User: The target is a DUF6950 domain-containing protein from Rhizobium: MALTVLDAFIADMAQKPFCWRNLNCGLELADWWRVNHGIDPAADLRGVVTDAADAEQLIADRGGLVSLVSAIATKAGAVGSAGDRPGDFGVIEVAGVQYCAILSSSGRWIVKAERGVAGFRDCTVLAAWSI

The starting nanobody, numbered sequentially, is: QVQLQESGGGLVQPGGSLRLSCAASGRTSNIVYMSWFRQAPGKEREFVATATWKVDRTFYADSVQGRFTVSRDNAKNTVYLQMNSLKPEDTAVYYCAIILKPTRADEYDYWGQGTQVTVSS

In silico complex, binder last:
């Protein structure tokens, strides 16, 4: 049962037809920011990054996923967080792989997957910001 | 301080339609979301639909997707819920709720008093 707009946003994210691994997770963070703040912090990336190879190259060119997301978050004016409040967003690491993620009401970090979403409670929070 | 005033509830037959309104008054300069919730007797309050204010996005619970439409009038600080193809299981008190700042995305700042919707033959 969806309890809040955060839960509804996550459910809508889960229903999208495809996820290019790190690309879609990153664009979902930008969409989360946009619905809350009215500004798309990834606007200049959407026409440039169209597949997984483009996304991998962008991440590499920017020094990794944490560096890329941090630069965008800083430019948008996001305030850093410990990653402990529902709606916080950031980059997590699970089994050596980094993901963009949103902290759900249940305390799990939600990552967009090819089929829906995956939720993680036991993960390393590499960087996080308040929505 | 914000006050929310719901209206438009009533008794309707299955398959019928109703349109709910919720007007926000007071300090409304920074609306982020206005949402509809409902609570049936003996059940927990559940999310129904959300209109975002800063962008043109809407969100729905699975149980109402395709039957209900949420919309907004920013000039009137009003959210609407068009409910079509109503079923007996839609019977509930419908509440309006508002978020003015996204300090916690799981916590609404103000709630209305609710309006009853009854779907029965």
């Amino acid at each position: 049962m969806a309890l809040t707009v955060l839960d509804a946003f996550i459910a809508d994210m889960a229903q999208k037809p495809f996820c290019w691994r790190n690309l879609n997770c990153g664009l979902e963070l930008a969409d989360w920011w946009r619905v809350n703040h009215g500004i798309d912090p990834a606007a200049d990336l959407r026409g440039v990054v169209t597949d997984a190879a483009d996304a991998e190259q962008l991440i590499a060119d920017r020094g990794g996923l944490v560096s890329l997301v941090s630069a965008i978050a800083t430019k948008a004016g996001a305030v850093g967080s410990a990653g402990d409040r529902p709606g916080d967003f950031g980059v997590i690491e699970v089994a050596g792989v980094q993901y963009c993620a949103i902290l759900s009401s249940s305390g799990r970090w939600i990552v967009k997957a090819e089929r829906g979403v995956a939720g993680f409670r036991d993960c390393t929070v590499l960087a996080a910001w308040s929505i | 301080q914000v006050q929310l005033q719901e209206s438009g509830g009533g008794l309707v037959q299955p398959g019928g339609s109703l349109r709910l309104s919720c007007a926000a008054s007071g300090r409304t300069s920074n609306i982020v979301y206005m949402s509809w919730f409902r609570q049936a007797p003996g059940k927990e309050r559940e999310f129904v639909a959300t209109a975002t204010w800063k962008v043109d996005r809407t969100f729905y619970a699975d149980s109402v997707q395709g039957r209900f439409t949420v919309s907004r009038d920013n000039a009137k600080n009003t959210v609407y819920l068009q409910m079509n193809s109503l079923k007996p299981e839609d019977t509930a008190v419908y509440y309006c709720a508002i978020i003015l700042k996204p300090t916690r995305a799981d916590e609404y700042d103000y709630w209305g008093q609710g309006t009853q919707v009854t779907v029965s033959s």

Expert: All structures and binding outcomes here are predicted, not measured.

User: The binder's K54, in CDR2, rests against the target's H37 and G38. Should I expect K54→R to leave binding intact, or change it?

Expert: Change it, for the worse, with no reliable pose predicted. The charge is conserved, so arginine's broader tip may fit poorly in this setting.

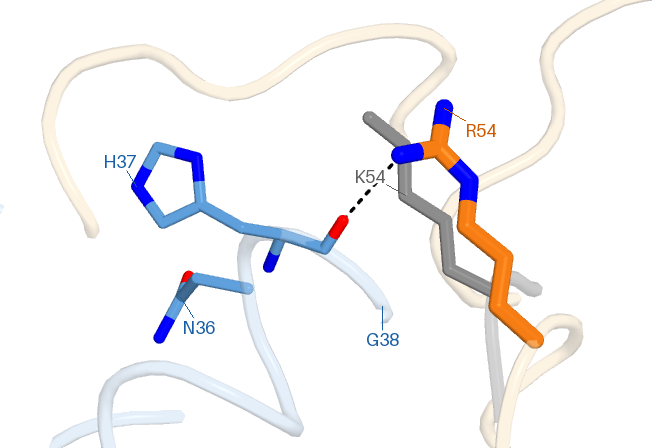
K54→R near target H37 and G38, with the old side chain gray, the new one orange and target residues blue. Dashes in these pictures mark polar contacts in a single prediction; the discussion ignores those that don't recur across predictions.

User: Binder F59 covers target V5, A8, F9, D12 and V35. In CDR3, P102 meets target N36 and H37, and R104 lies near the similarly charged R85. Does F59→R/P102→M/R104→W weaken binding?

Expert: Yes, predicted binding is weaker, and the pose is uncertain. Putting a charge on F59's largely hydrophobic patch is one possible cause among three.

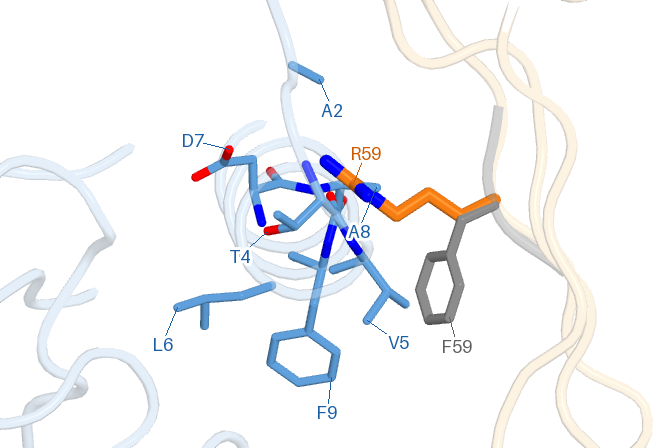
F59→R overlaid on the earlier pose, near target V5, A8 and F9.

User: Binder A105 touches target W32. How does R104→L/A105→Y fare against the reference, the best design so far?

Expert: It is predicted to fare worse, without a dependable pose. Tyrosine may be too large there, outweighing any relief of repulsion from target R85.

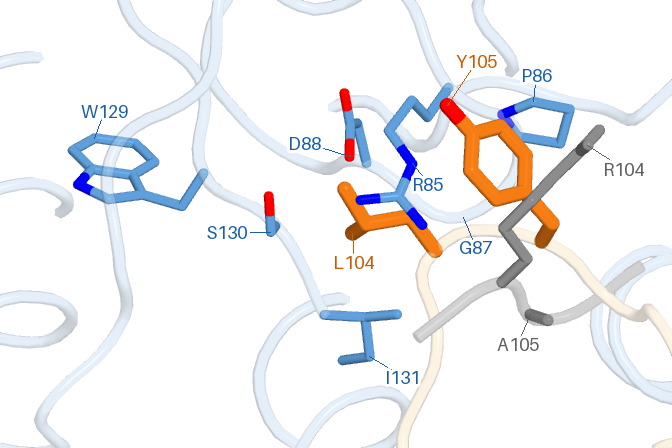
R104→L/A105→Y overlaid on the earlier pose, near target R85, P86 and I131.

User: Does F59→L alone, on that patch around target A8 and F9, give better affinity?

Expert: No, poorer predicted affinity, and no clear placement. Leucine is still hydrophobic, so the patch probably needs the ring's broad face.

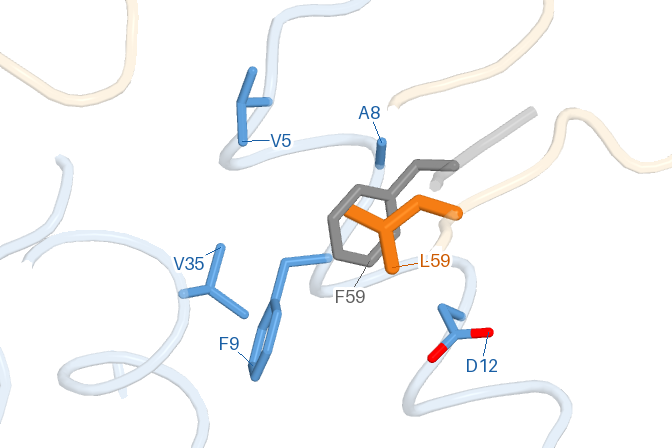
F59→L beside target V5, A8, F9, D12 and V35.

User: Binder Y33, in CDR1, lies against target V5 and hydrogen-bonds to N36, while T103 grazes target R85. Should I expect Y33→I/T103→W to change binding?

Expert: Yes, for the worse, and the predicted pose is unreliable. Isoleucine loses both ring and hydroxyl, though the bulky tryptophan could also be responsible.

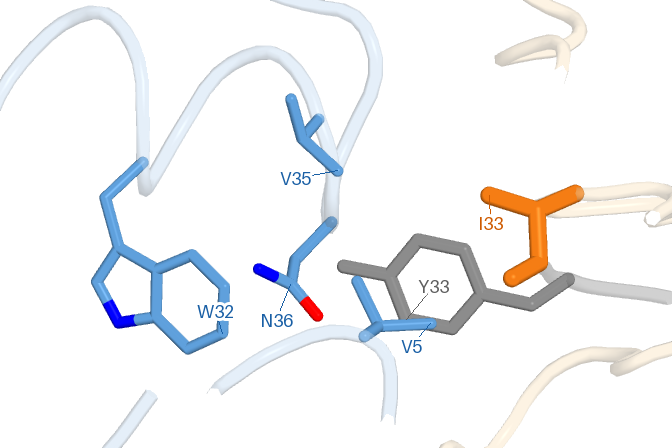
Y33→I beside target V5, W32, V35 and N36.

User: Does Y33→S/K54→S/A105→L, at the contacts with target V5, H37 and W32 respectively, make a weaker binder?

Expert: Yes, weaker in the prediction, with no settled pose. The two serines plausibly give up too much packing surface, but leucine's effect cannot be separated from theirs.

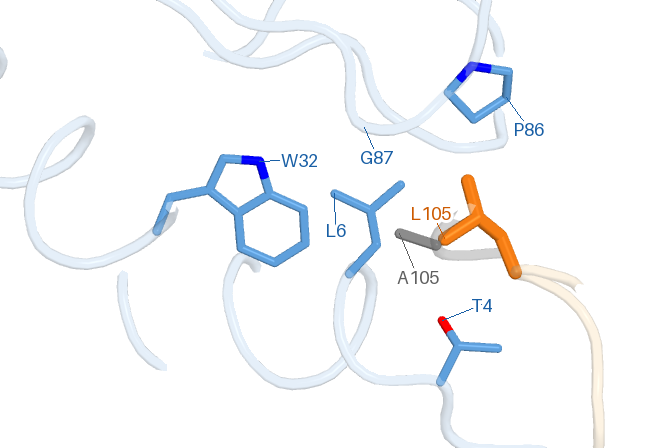
A105→L near target L6, W32 and P86.

User: Binder D106 sits against target T4, and Y108 brushes V5. How does D106→F/Y108→K compare with the reference?

Expert: It is expected to fare worse, and cannot be placed with confidence. Those light contacts do not explain why.

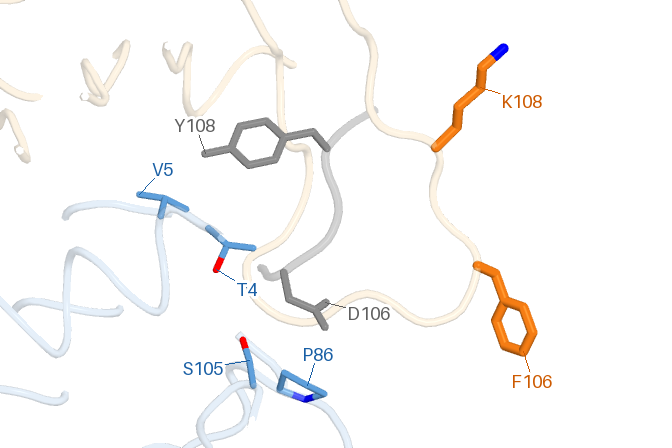
D106→F/Y108→K overlaid on the earlier pose, near target T4, V5 and P86.

User: Binder T50 touches target V5, while R57 forms a salt bridge with target D12 but lies near the positive K16. Does T50→E/R57→K improve affinity?

Expert: No, computed affinity is poorer and the pose doubtful. Lysine could still pair with D12, so I suspect the glutamate beside hydrophobic V5, though neither replacement is isolated.

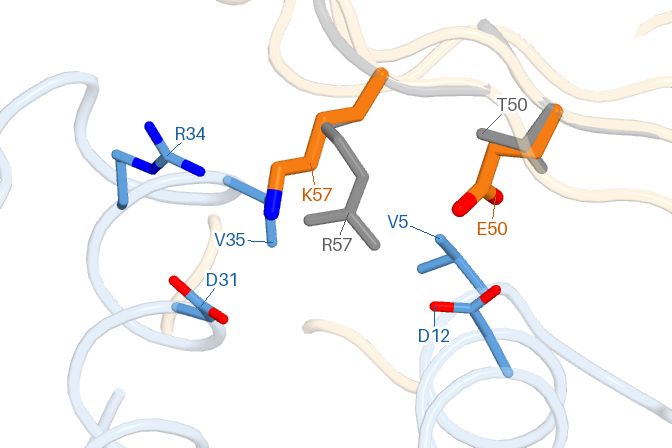
T50→E/R57→K overlaid on the earlier pose, near target V5, D12 and V35.

User: Binder V55 leans on target R34 and V35. Should I expect V55→K/R57→K/T103→I, which also alters the residues facing D12 and R85, to leave binding intact?

Expert: No, expect it to worsen, with no trustworthy pose. K55 may be repelled by target R34, although R57→K recurs here and could contribute.

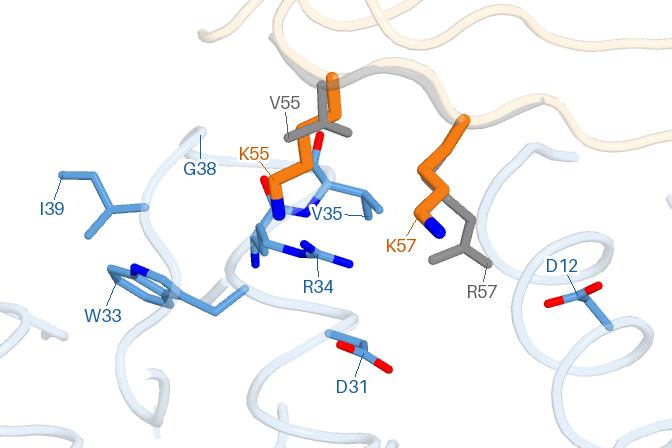
V55→K/R57→K overlaid on the earlier pose, near target D12, R34 and V35.

User: Does Y33→G/R104→Q/D106→I, facing target V5, R85 and T4 respectively, weaken binding?

Expert: Yes, modelled binding is weaker and the placement unresolved. Glycine may leave a cavity where the ring was, masking any benefit of neutralizing position 104.

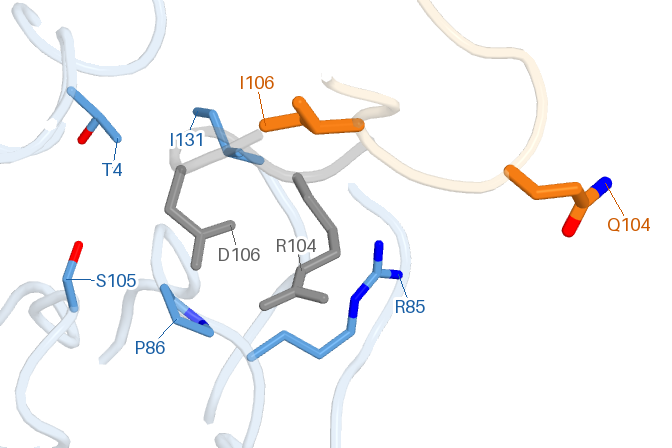
R104→Q/D106→I overlaid on the earlier pose, near target T4, R85 and P86.

User: How does A105→G/D106→E, at the contacts with target W32 and T4, fare?

Expert: About equally, by prediction, so the starting design remains the reference. G105 only skims target T4 and V5, and E106 skims T4 and P86. The original contacts here probably contribute little.

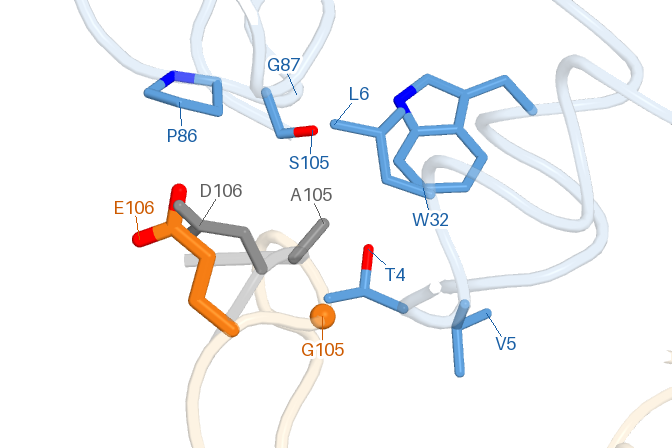
A105→G/D106→E near target T4, V5, W32 and P86.

User: Does Y33→F/K54→R/A105→V, where the old residues meet target V5 and N36, H37 and G38, and W32, give better affinity?

Expert: Yes, better predicted affinity, and this mutant becomes the reference. F33 packs against target V5, V35 and N36, so the hydroxyl seems dispensable. R54 hydrogen-bonds to the N36 backbone and touches H37, while V55 gains G38. V105 reaches L6, W32 and I131, plausibly filling hydrophobic space that alanine leaves empty. No single replacement earns the credit, and since K54→R alone fares worse, its effect appears to depend on the others.

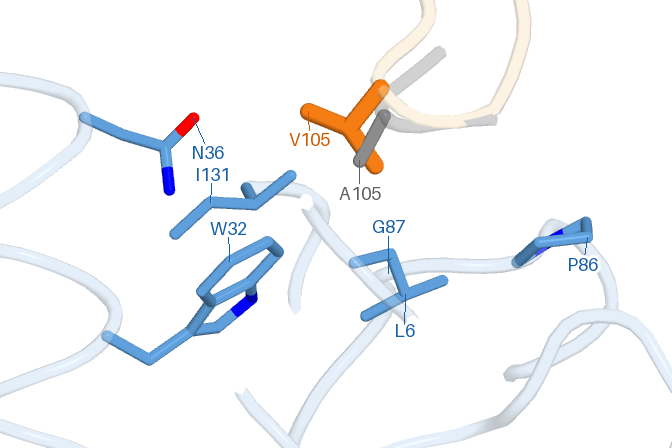
A105→V beside target L6, W32 and I131.

User: In this reference, binder R57 pairs with target D12 and touches V35, but lies near the positive K16 and R34. T103 still grazes R85. Should I expect R57→W/T103→S to change binding?

Expert: Yes, for the better in the prediction, and both replacements carry forward. W57 spreads over target A8, F9, D12 and V35 and hydrogen-bonds to D12, while S103 makes no lasting contact. Tryptophan probably helps by adding packing and removing repulsion while keeping a polar link, though it is not isolated.

The interface also shifts. Binder F37, F59 and I99 gain target A2, A11 and V5 respectively, while F47 leaves A8, T50 leaves V5, and R54 loses its hydrogen bond.

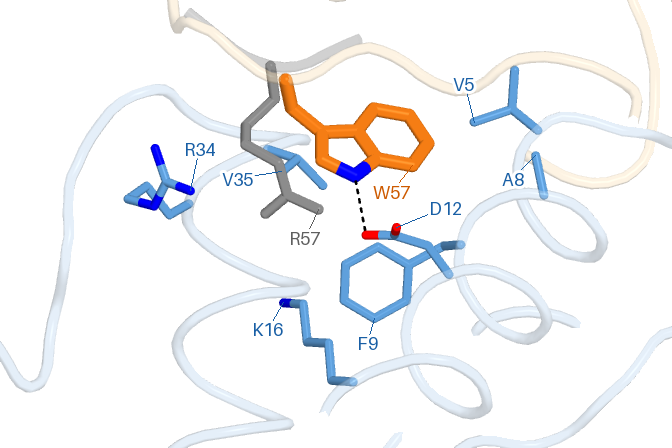
R57→W among target A8, F9, D12, K16, R34 and V35.

User: Binder T52, in CDR2, presses on target V35. Does T52→S make a weaker binder?

Expert: No, a stronger one as modelled, and it becomes the reference. S52 hydrogen-bonds to the V35 backbone, while R54 gains packing against H37 and V55 against R34. Removing the methyl group may let the loop settle closer and aim its hydroxyl better.

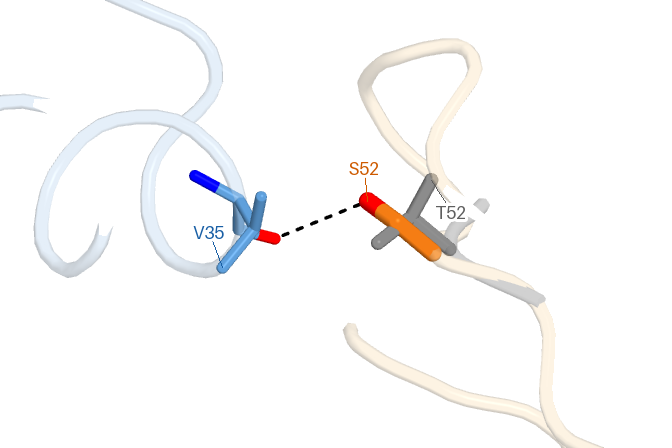
T52→S beside target V35.

User: Binder F33 contacts target V5, V35 and N36. How does F33→L fare against the reference?

Expert: Far worse in the prediction, with no credible pose, so F33 stays. This lone replacement suggests that the site needs a flat aromatic ring, consistent with the poorer mutants carrying isoleucine, serine or glycine there.

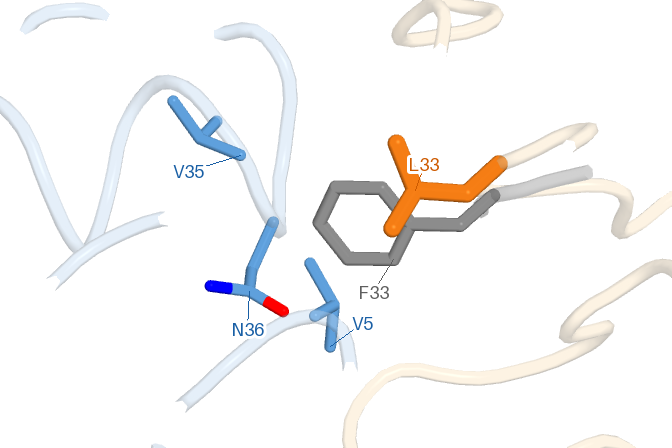
F33→L beside target V5, V35 and N36.

User: Which design is best overall?

Expert: The one carrying Y33→F/T52→S/K54→R/R57→W/T103→S/A105→V, which is predicted to bind far better than the start, with a confidently modelled interface: QVQLQESGGGLVQPGGSLRLSCAASGRTSNIVFMSWFRQAPGKEREFVATASWRVDWTFYADSVQGRFTVSRDNAKNTVYLQMNSLKPEDTAVYYCAIILKPSRVDEYDYWGQGTQVTVSS

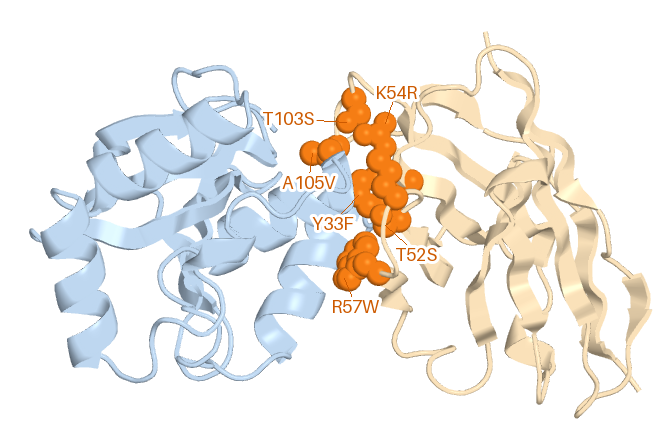
The final complex, with the target pale blue, the binder pale orange and side chains that differ from the start as orange spheres.

User: What does this target want from a binder?

Expert: The predictions favor aromatic coverage of its two helical stretches, V5 to D12 and W32 to H37. Binder F33 covers V5, V35 and N36, W57 bridges the two helices, and F59 lies on A8, A11 and D12.

Around these rings, they favor a small hydroxyl at binder position 52 for the target's V35 backbone, and a hydrophobic valine at 55 against R34 and V35. R54, which bonds to the N36 backbone again in the final model, is favored only alongside other replacements. At 105, compact valine fits against target L6, W32 and I131, and its backbone hydrogen-bonds to that of L6.

The clearest thing to avoid is trading the ring at 33 or 59 for leucine. Evidence against new charges at 50, 55 or 59, or larger residues at 105, is less certain because those replacements never appear alone. Binder R104 remains near target R85, and no mutant shows that removing this like-charge pairing improves predicted binding.